The target is serine acetyltransferase from Sphingomonadales, an enzyme on the bacterial route to cysteine. The binder is a 69-residue minibinder made of helices. Here are the two sequences.

Target: MLTWLNFYVHGVEISSACEIGPHFFMPHVSGTVIGANRIGAYAVIYHQVTLGAKEVEPAHEHRPVVGDRAFIASGAKVIGPISLGDDVVVGANAVVTRSCGDAVTLIGIPAVETPRALVDARA
Starting binder: MSELEKEIEEIKEAGREFYRKNKDPEATFLFVHQQFFKLADKYPDDEEKISNAFEEFSVELDELDRLAQ

Predicted structure:
């Protein structure tokens, strides 16, 4: 049961049902809960991140799907039966409750799509 | 040094420069992530070496940020 061992040692929880692509990296792990359906390759996920369903006892298909090369900054919440495309950036402390396509940056509460040039001002 | 090793070091130096200008470690790591992904695309037989270099830069960036406190 690697999920509880990782949390016990590192303070992170990863659902055993989540499919995670190769080259997954967590620069800092504390307090992150990965309750997604699927995460693509080359994802970076920081500390204090929550990926999960809205429900208390969710069906697996009600969990988020995240594409390849996602970058999810510290404190972000990605919640619900939503899909984020490839190359998505979720800014620090953003709360994402809506699906998005590829190559978008999501910032704020509730998160909105933001031009890449504005990422430096917020992130 | 190999061309790949030169390109890795160029990305790391660009990351250090980015950090010095913005002082935002997560934004810096995002910038570097995008560069390292392009490099992995260019050198598919070296994905492990490139991935290791990327992860090593995370440790260096943490130290840079600690010293800037």
């Amino acid at each position: 049961m690697l999920t509880w061992l990782n949390f016990y040692v590192h303070g992170v929880e990863i659902s055993s049902a989540c499919e995670i692509g190769p080259h997954f990296f967590m620069p800092h792990v504390s307090g992150t809960v990965i309750g997604a359906n699927r995460i693509g390759a080359y994802a970076v996920i920081y500390h204090q991140v929550t990926l999960g369903a809205k429900e208390v006892e969710p069906a697996h298909e009600h969990r988020p799907v995240v594409g390849d090369r996602a970058f999810i900054a510290s404190g972000a919440k990605v919640i619900g039966p939503i899909s984020l495309g490839d190359d998505v950036v979720v800014g620090a402390n953003a709360v994402v409750t809506r699906s998005c396509g590829d190559a978008v940056t999501l910032i704020g509460i509730p998160a909105v799509e933001t031009p890449r040039a504005l990422v430096d001002a917020r992130a | 040094m190999s061309e790949l090793e030169k390109e890795i070091e160029e990305i790391k130096e660009a990351g250090r420069e980015f950090y010095r200008k913005n002082k935002d470690p997560e934004a810096t790591f995002l910038f570097v992530h995008q560069q390292f992904f392009k490099l992995a695309d260019k050198y598919p037989d070296d994905e492990e070496k490139i991935s290791n270099a990327f992860e090593e830069f995370s440790v260096e960036l943490d130290e840079l940020d600690r010293l800037a406190q």

The site on the target is mostly loops. It has a greasy, aromatic side (F24, F25, P27, V44, Y46, F71, V89) and polar or charged residues around it (H23, H28, Y42, R69, S74, R116). The binder meets it with two helices. From helix 2, F29 and L30 cover much of the greasy patch, E26 reaches S74, and H33 and F37 sit near Y42 and R69. From helix 3, E47 and S51 face H23, F54 meets V44, E55 and S58 rest on F25, and D62 pairs with H28.

Every structure and every binding outcome below is a computer's estimate, and only an experiment could confirm it. Each mutant is compared with the baseline, meaning the best design so far.

For binding to the target, is the S58Y+D62Y mutant an upgrade or a downgrade? Both positions are on the binder's helix 3. In the baseline, S58 rests on the target's F25, while D62 hydrogen-bonds to H28.

Result: A downgrade, and a large one by prediction, so the baseline stays. Neither tyrosine gets a reliable modelled position, so there are no new contacts to read. Two bulky rings replacing a small residue and a charged one may simply crowd this edge.

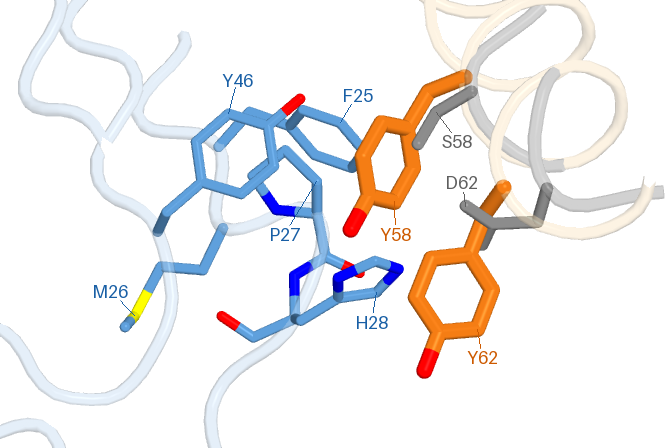
S58Y+D62Y laid onto the baseline's pose, with old side chains in gray, new ones in orange, and target residues including F25, P27 and H28 in blue. Only one of the repeated predictions is pictured each time, with dashes for its possible hydrogen bonds; only those that persist from model to model count as bonds in the text.

Can I order E47Q+E55K without worrying about losing binding? On helix 3, E47 hydrogen-bonds to the target's H23 and Y42, and E55 lies against F25.

Result: No, binding likely drops, and the predicted loss is large. The baseline is unchanged. Q47 keeps its bond to Y42 but loses the one to H23, while K55 still touches F25. Losing the negative charge at 47 is one possible cause, but the two swaps aren't separated here.

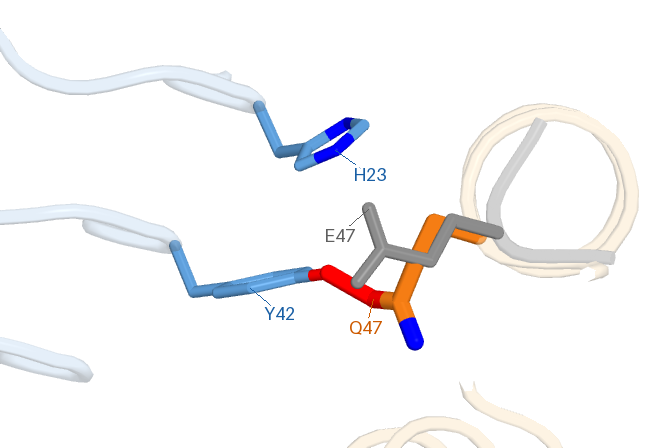
E47Q beside the target's H23 and Y42.

Is binding better after F29I+E55I, or not? F29, in the middle of helix 2, touches F25, P27, V44, Y46 and F71 on the target. E55 on helix 3 meets F25.

Result: Not. It's much worse in the prediction, and the baseline holds. I29 keeps only Y46 and F71, I55 stays on F25, and the binder's H33 loses its contact with F71. Isoleucine branches close to the backbone, so it probably fills this pocket differently from the flat ring it replaces.

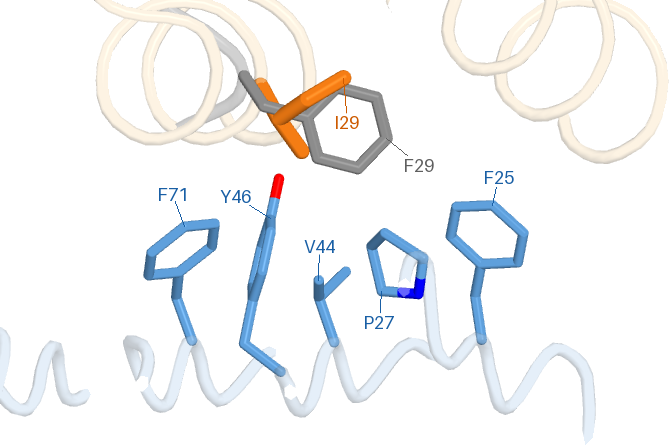
F29I among the target's F25, P27, V44, Y46 and F71.

For binding to the target, is the L30Q+E48F mutant an upgrade or a downgrade? L30 on helix 2 sits against the target's F71 and V89. E48 on helix 3 only grazes H23.

Result: A downgrade, predicted to be large, and the baseline stays. Neither new side chain is placed with confidence. Putting a polar glutamine against F71 and V89 is a plausible problem, though F48 may share the blame.

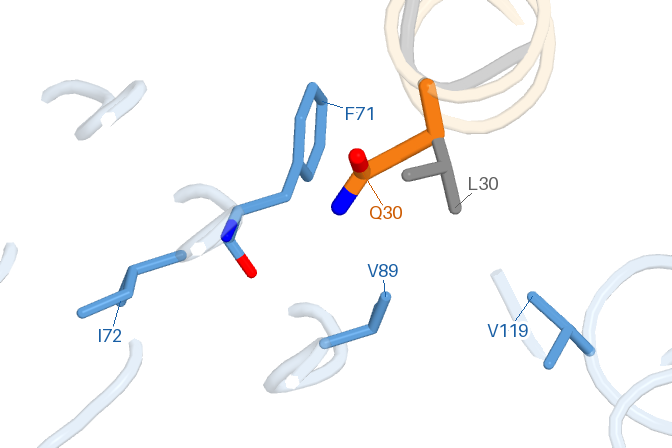
L30Q laid onto the baseline's pose, near the target's F71, I72, V89 and V119.

Can I order D24W+E55L without worrying about losing binding? D24 is in the loop before helix 2 and has no lasting contact with the target. E55 lies against F25.

Result: No, binding likely drops a long way, so nothing is carried forward. The model can't place either residue reliably. Both swaps trade a negative charge for a greasy side chain, which may matter, but the contacts don't show how.

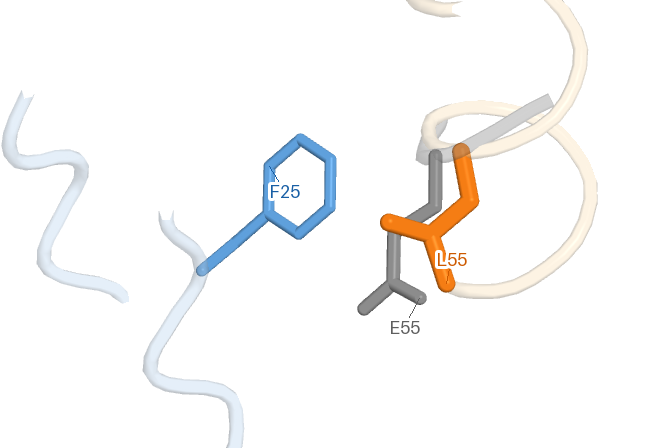
E55L laid onto the baseline's pose, next to the target's F25.

Is binding better after F29L+H33K, or not? F29 covers F25, P27, V44, Y46 and F71. One turn along helix 2, H33 hydrogen-bonds to the backbone of the target's Y42 and touches V44, R69 and F71.

Result: Not better; the prediction is about unchanged, and the baseline stays. L29 keeps P27, Y46 and F71. K33 still touches V44 and F71, and now hydrogen-bonds to the backbone of R69 instead of Y42. One polar link replaces another, which may be why the pair roughly breaks even.

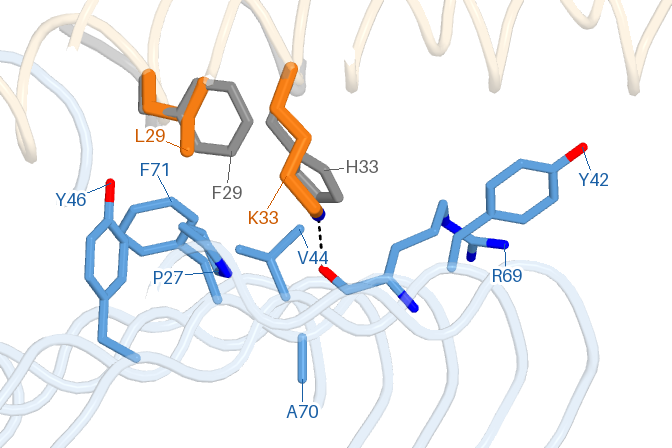
F29L and H33K near the target's P27, Y42, V44, Y46, R69 and F71.

For binding to the target, is the Q34I+E55K mutant an upgrade or a downgrade? Q34 on helix 2 makes only a glancing contact with the target's R116, and E55 sits on F25.

Result: A downgrade, again large in the prediction, and the baseline is kept. Neither I34 nor K55 settles into a trustworthy position. The old contacts at Q34 are too slight to explain such a fall, so the cause stays open.

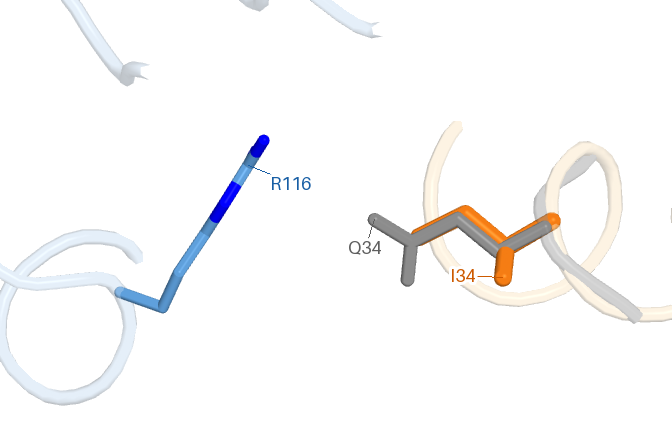
Q34I laid onto the baseline's pose, beside the target's R116.

Can I order F18L+E47Y without worrying about losing binding? F18 is on helix 1, with no lasting contact with the target. E47 hydrogen-bonds to H23 and Y42.

Result: No, binding likely drops sharply, and the baseline stands. The modelled positions of L18 and Y47 can't be relied on. Y47 is bulkier than glutamate and has lost its charge, a likely handicap beside H23 and Y42, but F18L could also contribute.

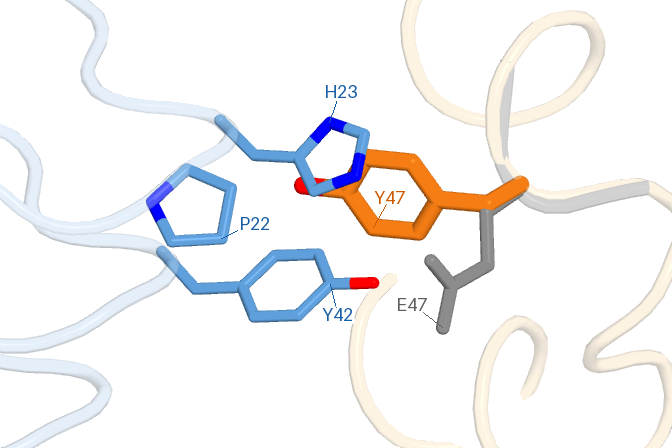
E47Y laid onto the baseline's pose, near the target's P22, H23 and Y42.

Is binding better after H33I+F37Q, or not? H33 hydrogen-bonds to the backbone of Y42 and touches V44, R69 and F71. F37, further along helix 2, rests on Y42 and R69.

Result: Not. It's far worse by prediction, and the baseline remains. No dependable contacts can be read for I33 or Q37. Isoleucine's side chain can't hydrogen-bond, so the link to Y42's backbone cannot survive, which is a reasonable suspect.

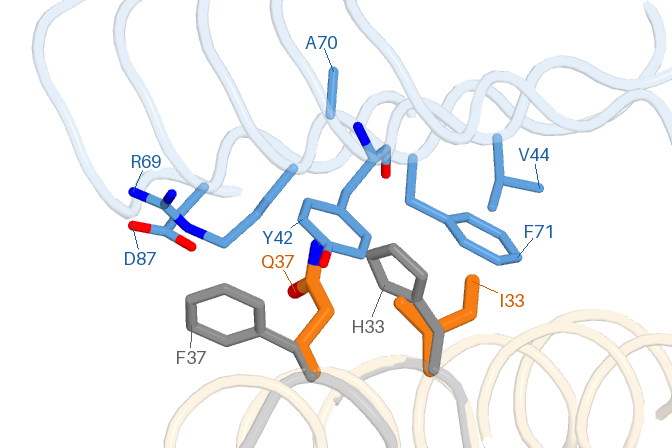
H33I and F37Q laid onto the baseline's pose, around the target's Y42, V44, R69, F71 and D87.

For binding to the target, is the F29L+E48D mutant an upgrade or a downgrade? F29 covers F25, P27, V44, Y46 and F71, and E48 just brushes H23.

Result: An upgrade, by prediction, and this mutant becomes the new baseline. L29 keeps P27, Y46 and F71 while giving up F25 and V44. D48 still only brushes H23, and the unchanged E47 now also rests against Y42. The smaller leucine seems to suit the pocket, but the credit can't be divided between the swaps.

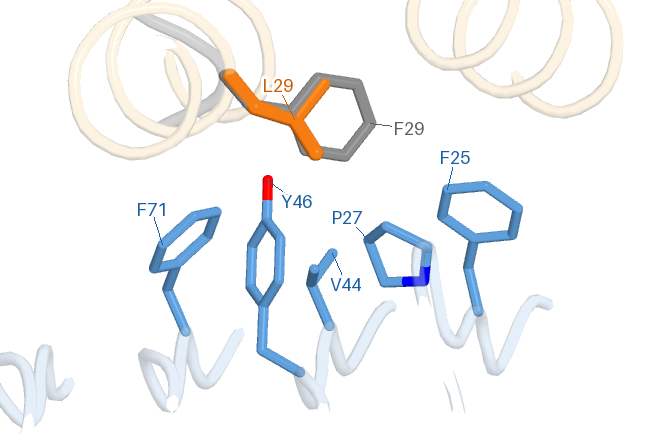
F29L among the target's F25, P27, V44, Y46 and F71.

Can I order Q34Y+Q35E without worrying about losing binding? In the new baseline, Q34 lightly touches V89 and R116, and its neighbor Q35 has no lasting contact with the target.

Result: No, binding likely drops, by a clear margin, so the baseline stays. Neither Y34 nor E35 holds a steady contact, and E47 no longer rests against Y42. The larger tyrosine apparently finds no useful place to sit here.

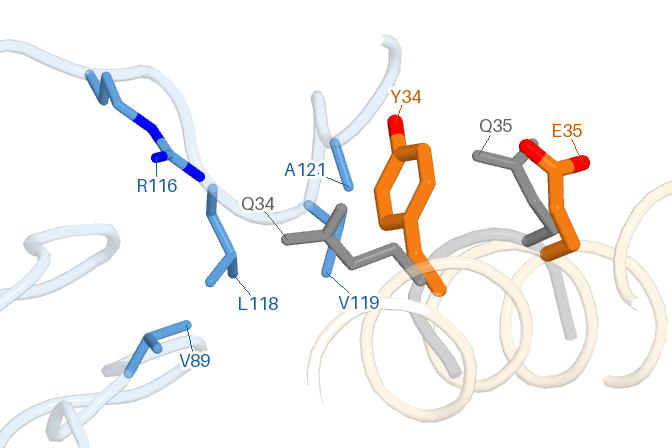
Q34Y and Q35E near the target's V89, R116, L118, V119 and A121.

Is binding better after E26V+L30F, or not? E26, near the start of helix 2, touches Y46 and hydrogen-bonds to S74, including its backbone. L30 lies against F71 and V89.

Result: Not. It's much worse in the prediction, and the baseline is kept. V26 touches Y46 and F71, F30 adds R116 to its old contacts, and E47 loses its contact with Y42. Valine cannot replace the hydrogen bonds to S74, which probably outweighs the extra greasy contact.

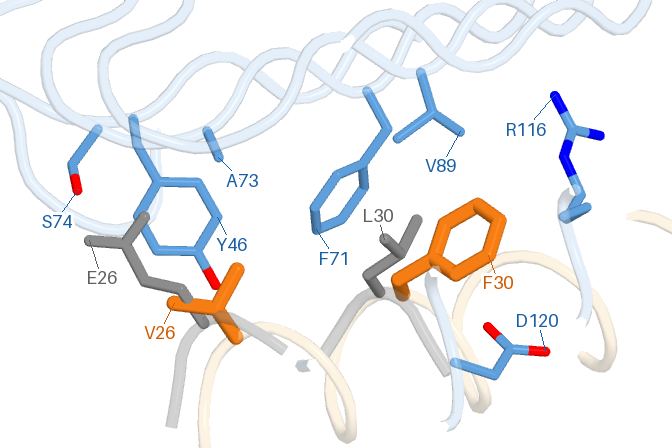
E26V and L30F near the target's Y46, F71, S74, V89 and R116.

For binding to the target, is the F37L+E55K mutant an upgrade or a downgrade? In the current baseline, F37 rests on R69 only, and E55 sits against F25.

Result: An upgrade, and a large one by prediction, so this mutant is the new baseline. L37 touches both Y42 and R69, and K55 stays on F25. Leucine may simply fit better than the bulkier ring. K55 also appeared in two mutants that fared badly, so it depends on its company, and its own share here is unknown.

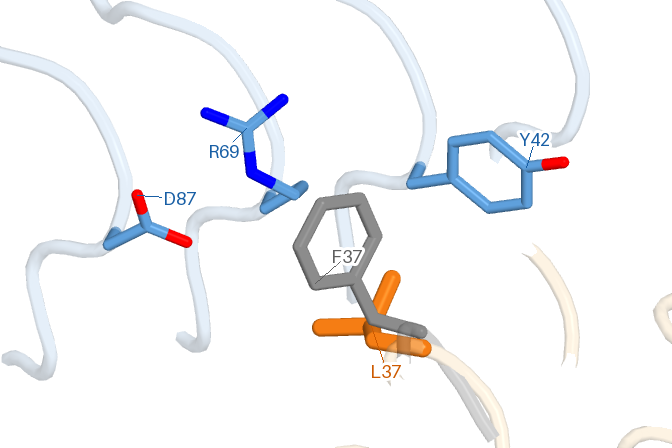
F37L beside the target's Y42, R69 and D87.

Can I order H33N+F54I without worrying about losing binding? H33 hydrogen-bonds to the backbone of Y42 and touches V44 and F71. F54, on helix 3, meets F25 and V44.

Result: No, binding likely drops heavily, and the baseline holds. Neither replacement has a reliable modelled position. Asparagine is polar but shorter than histidine, and isoleucine lacks an aromatic ring. Either could be at fault.

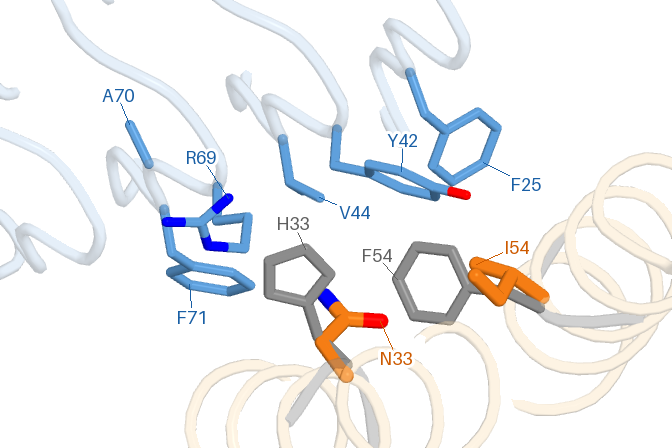
H33N and F54I laid onto the baseline's pose, near the target's F25, Y42, V44, R69 and F71.

Is binding better after E26I+L30M, or not? E26 touches Y46 and hydrogen-bonds to S74 and its backbone, while L30 covers F71 and V89.

Result: Not. It's predicted to be worse, though not drastically, and the baseline stays. I26 rests on Y46 and F71, and M30 keeps both of L30's contacts. With position 30 still covering the same residues, the lost hydrogen bonds to S74 are the likelier reason.

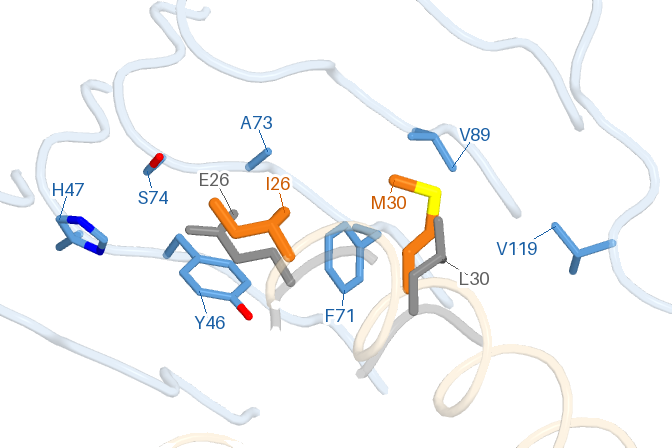
E26I and L30M near the target's Y46, F71, S74, V89 and V119.

For binding to the target, is the E26K+Q34N mutant an upgrade or a downgrade? E26 has the same contacts with Y46 and S74 as before, and Q34 lightly touches V89 and R116.

Result: A downgrade, large by prediction, with the baseline unchanged. Neither K26 nor N34 is positioned with any certainty. K26 reverses the charge at a position that was bonding to S74, a plausible cause, although N34 can't be ruled out.

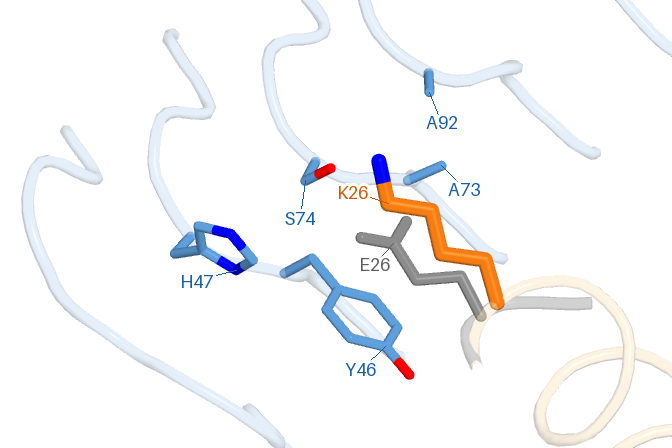
E26K laid onto the baseline's pose, near the target's Y46, H47, A73 and S74.

Can I order D48L+S51K without worrying about losing binding? Both are on helix 3. D48 brushes the target's H23, and S51 both touches and hydrogen-bonds to it.

Result: No, binding likely drops by a lot, so neither swap is kept. The model gives no firm position for L48 or K51. A long, charged lysine in place of a small serine may not fit against H23, and L48 also removes a negative charge nearby.

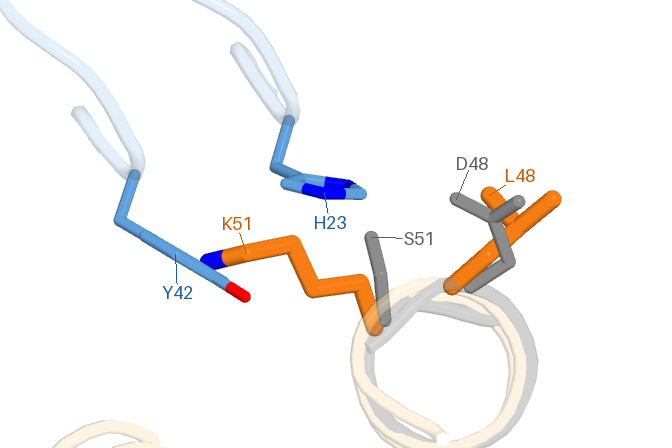
S51K and D48L laid onto the baseline's pose, beside the target's H23 and Y42.

Is binding better after L29V+K55L, or not? L29 touches P27, Y46 and F71, and K55 rests on F25.

Result: Not. It's far worse by prediction, and the baseline remains. V29 keeps Y46 and F71 but loses P27, L55 stays on F25, and H33 loses F71. Valine is shorter than leucine and, like the isoleucine tried here earlier, branches close to the backbone, which probably costs it P27.

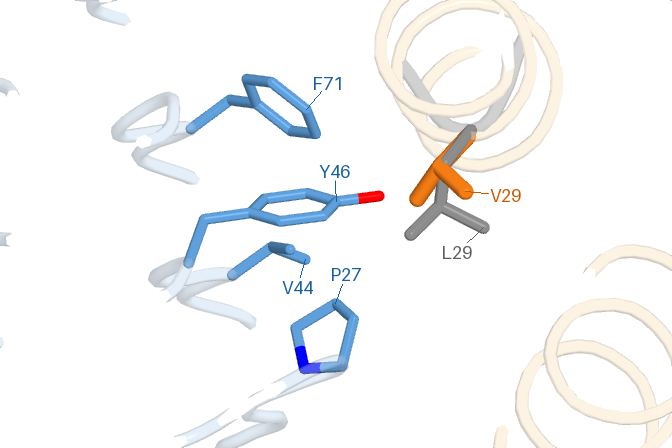
L29V near the target's P27, V44, Y46 and F71.

For binding to the target, is the Q34N+L37F mutant an upgrade or a downgrade? Q34 lightly touches V89 and R116, while L37 rests on Y42 and R69.

Result: A downgrade, predicted to be large, and the baseline stays as it was. N34 has no steady contact, and F37 keeps R69 but loses Y42. That agrees with leucine being the better fit at 37, though N34 may add to the loss.

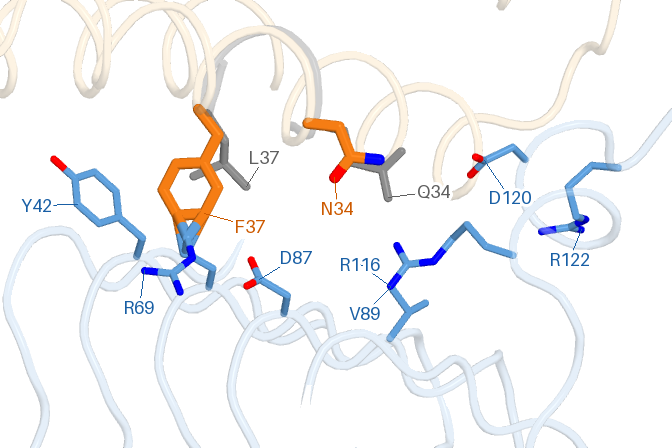
L37F and Q34N near the target's Y42, R69, D87, V89 and R116.

The best design overall is therefore the start plus F29L+E48D+F37L+E55K, and it is predicted to bind far better than the starting binder.

Final binder: MSELEKEIEEIKEAGREFYRKNKDPEATLLFVHQQFLKLADKYPDDEDKISNAFKEFSVELDELDRLAQ

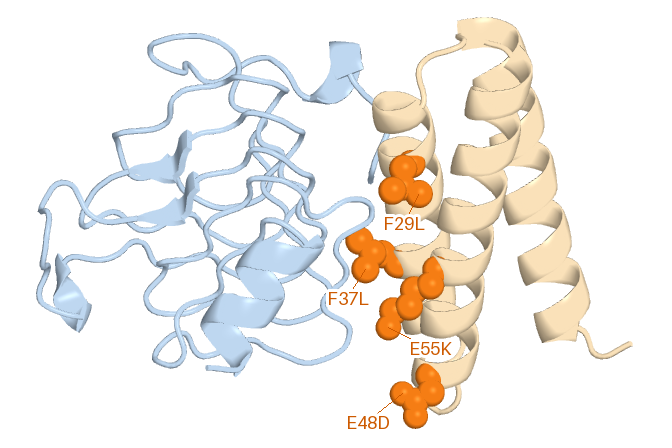
The whole final complex, target in pale blue and binder in pale orange, with the side chains that differ from the start shown as orange spheres.

So what does this target want from a binder? The predictions favor a greasy strip along helix 2 with polar residues placed around it. At 29, leucine reaches P27, Y46 and F71, while both side chains that branch near the backbone, isoleucine and valine, lose P27 and appear only in poor mutants. Position 30 wants a greasy residue for F71 and V89. Leucine is the safe choice, since glutamine, phenylalanine and methionine all came in losing pairs. At 37, leucine looks better than phenylalanine, and glutamine looks poor.

The polar positions matter as much. E26 should stay glutamate for its bonds to S74, because valine, isoleucine and lysine all came with losses. Position 33 needs a side chain that can hydrogen-bond to the target's backbone. Histidine does this, and lysine roughly held its own, but isoleucine and asparagine did not. On helix 3, keep E47 for Y42, S51 for H23, F54 for F25 and V44, and D62 for H28. The final design keeps no E47 bond to H23, so that link doesn't seem essential.

Some lessons are less certain. K55 works in the final design but failed in other company, and greasy residues at 55 appeared only in losing mutants. The contribution of D48 was never isolated. Q34 makes little contact, yet every mutant that changed it lost ground, so it is best left alone. Above all, the predictions warn against adding bulk at the small or charged positions of helix 3, and against trading a polar contact for a greasy one.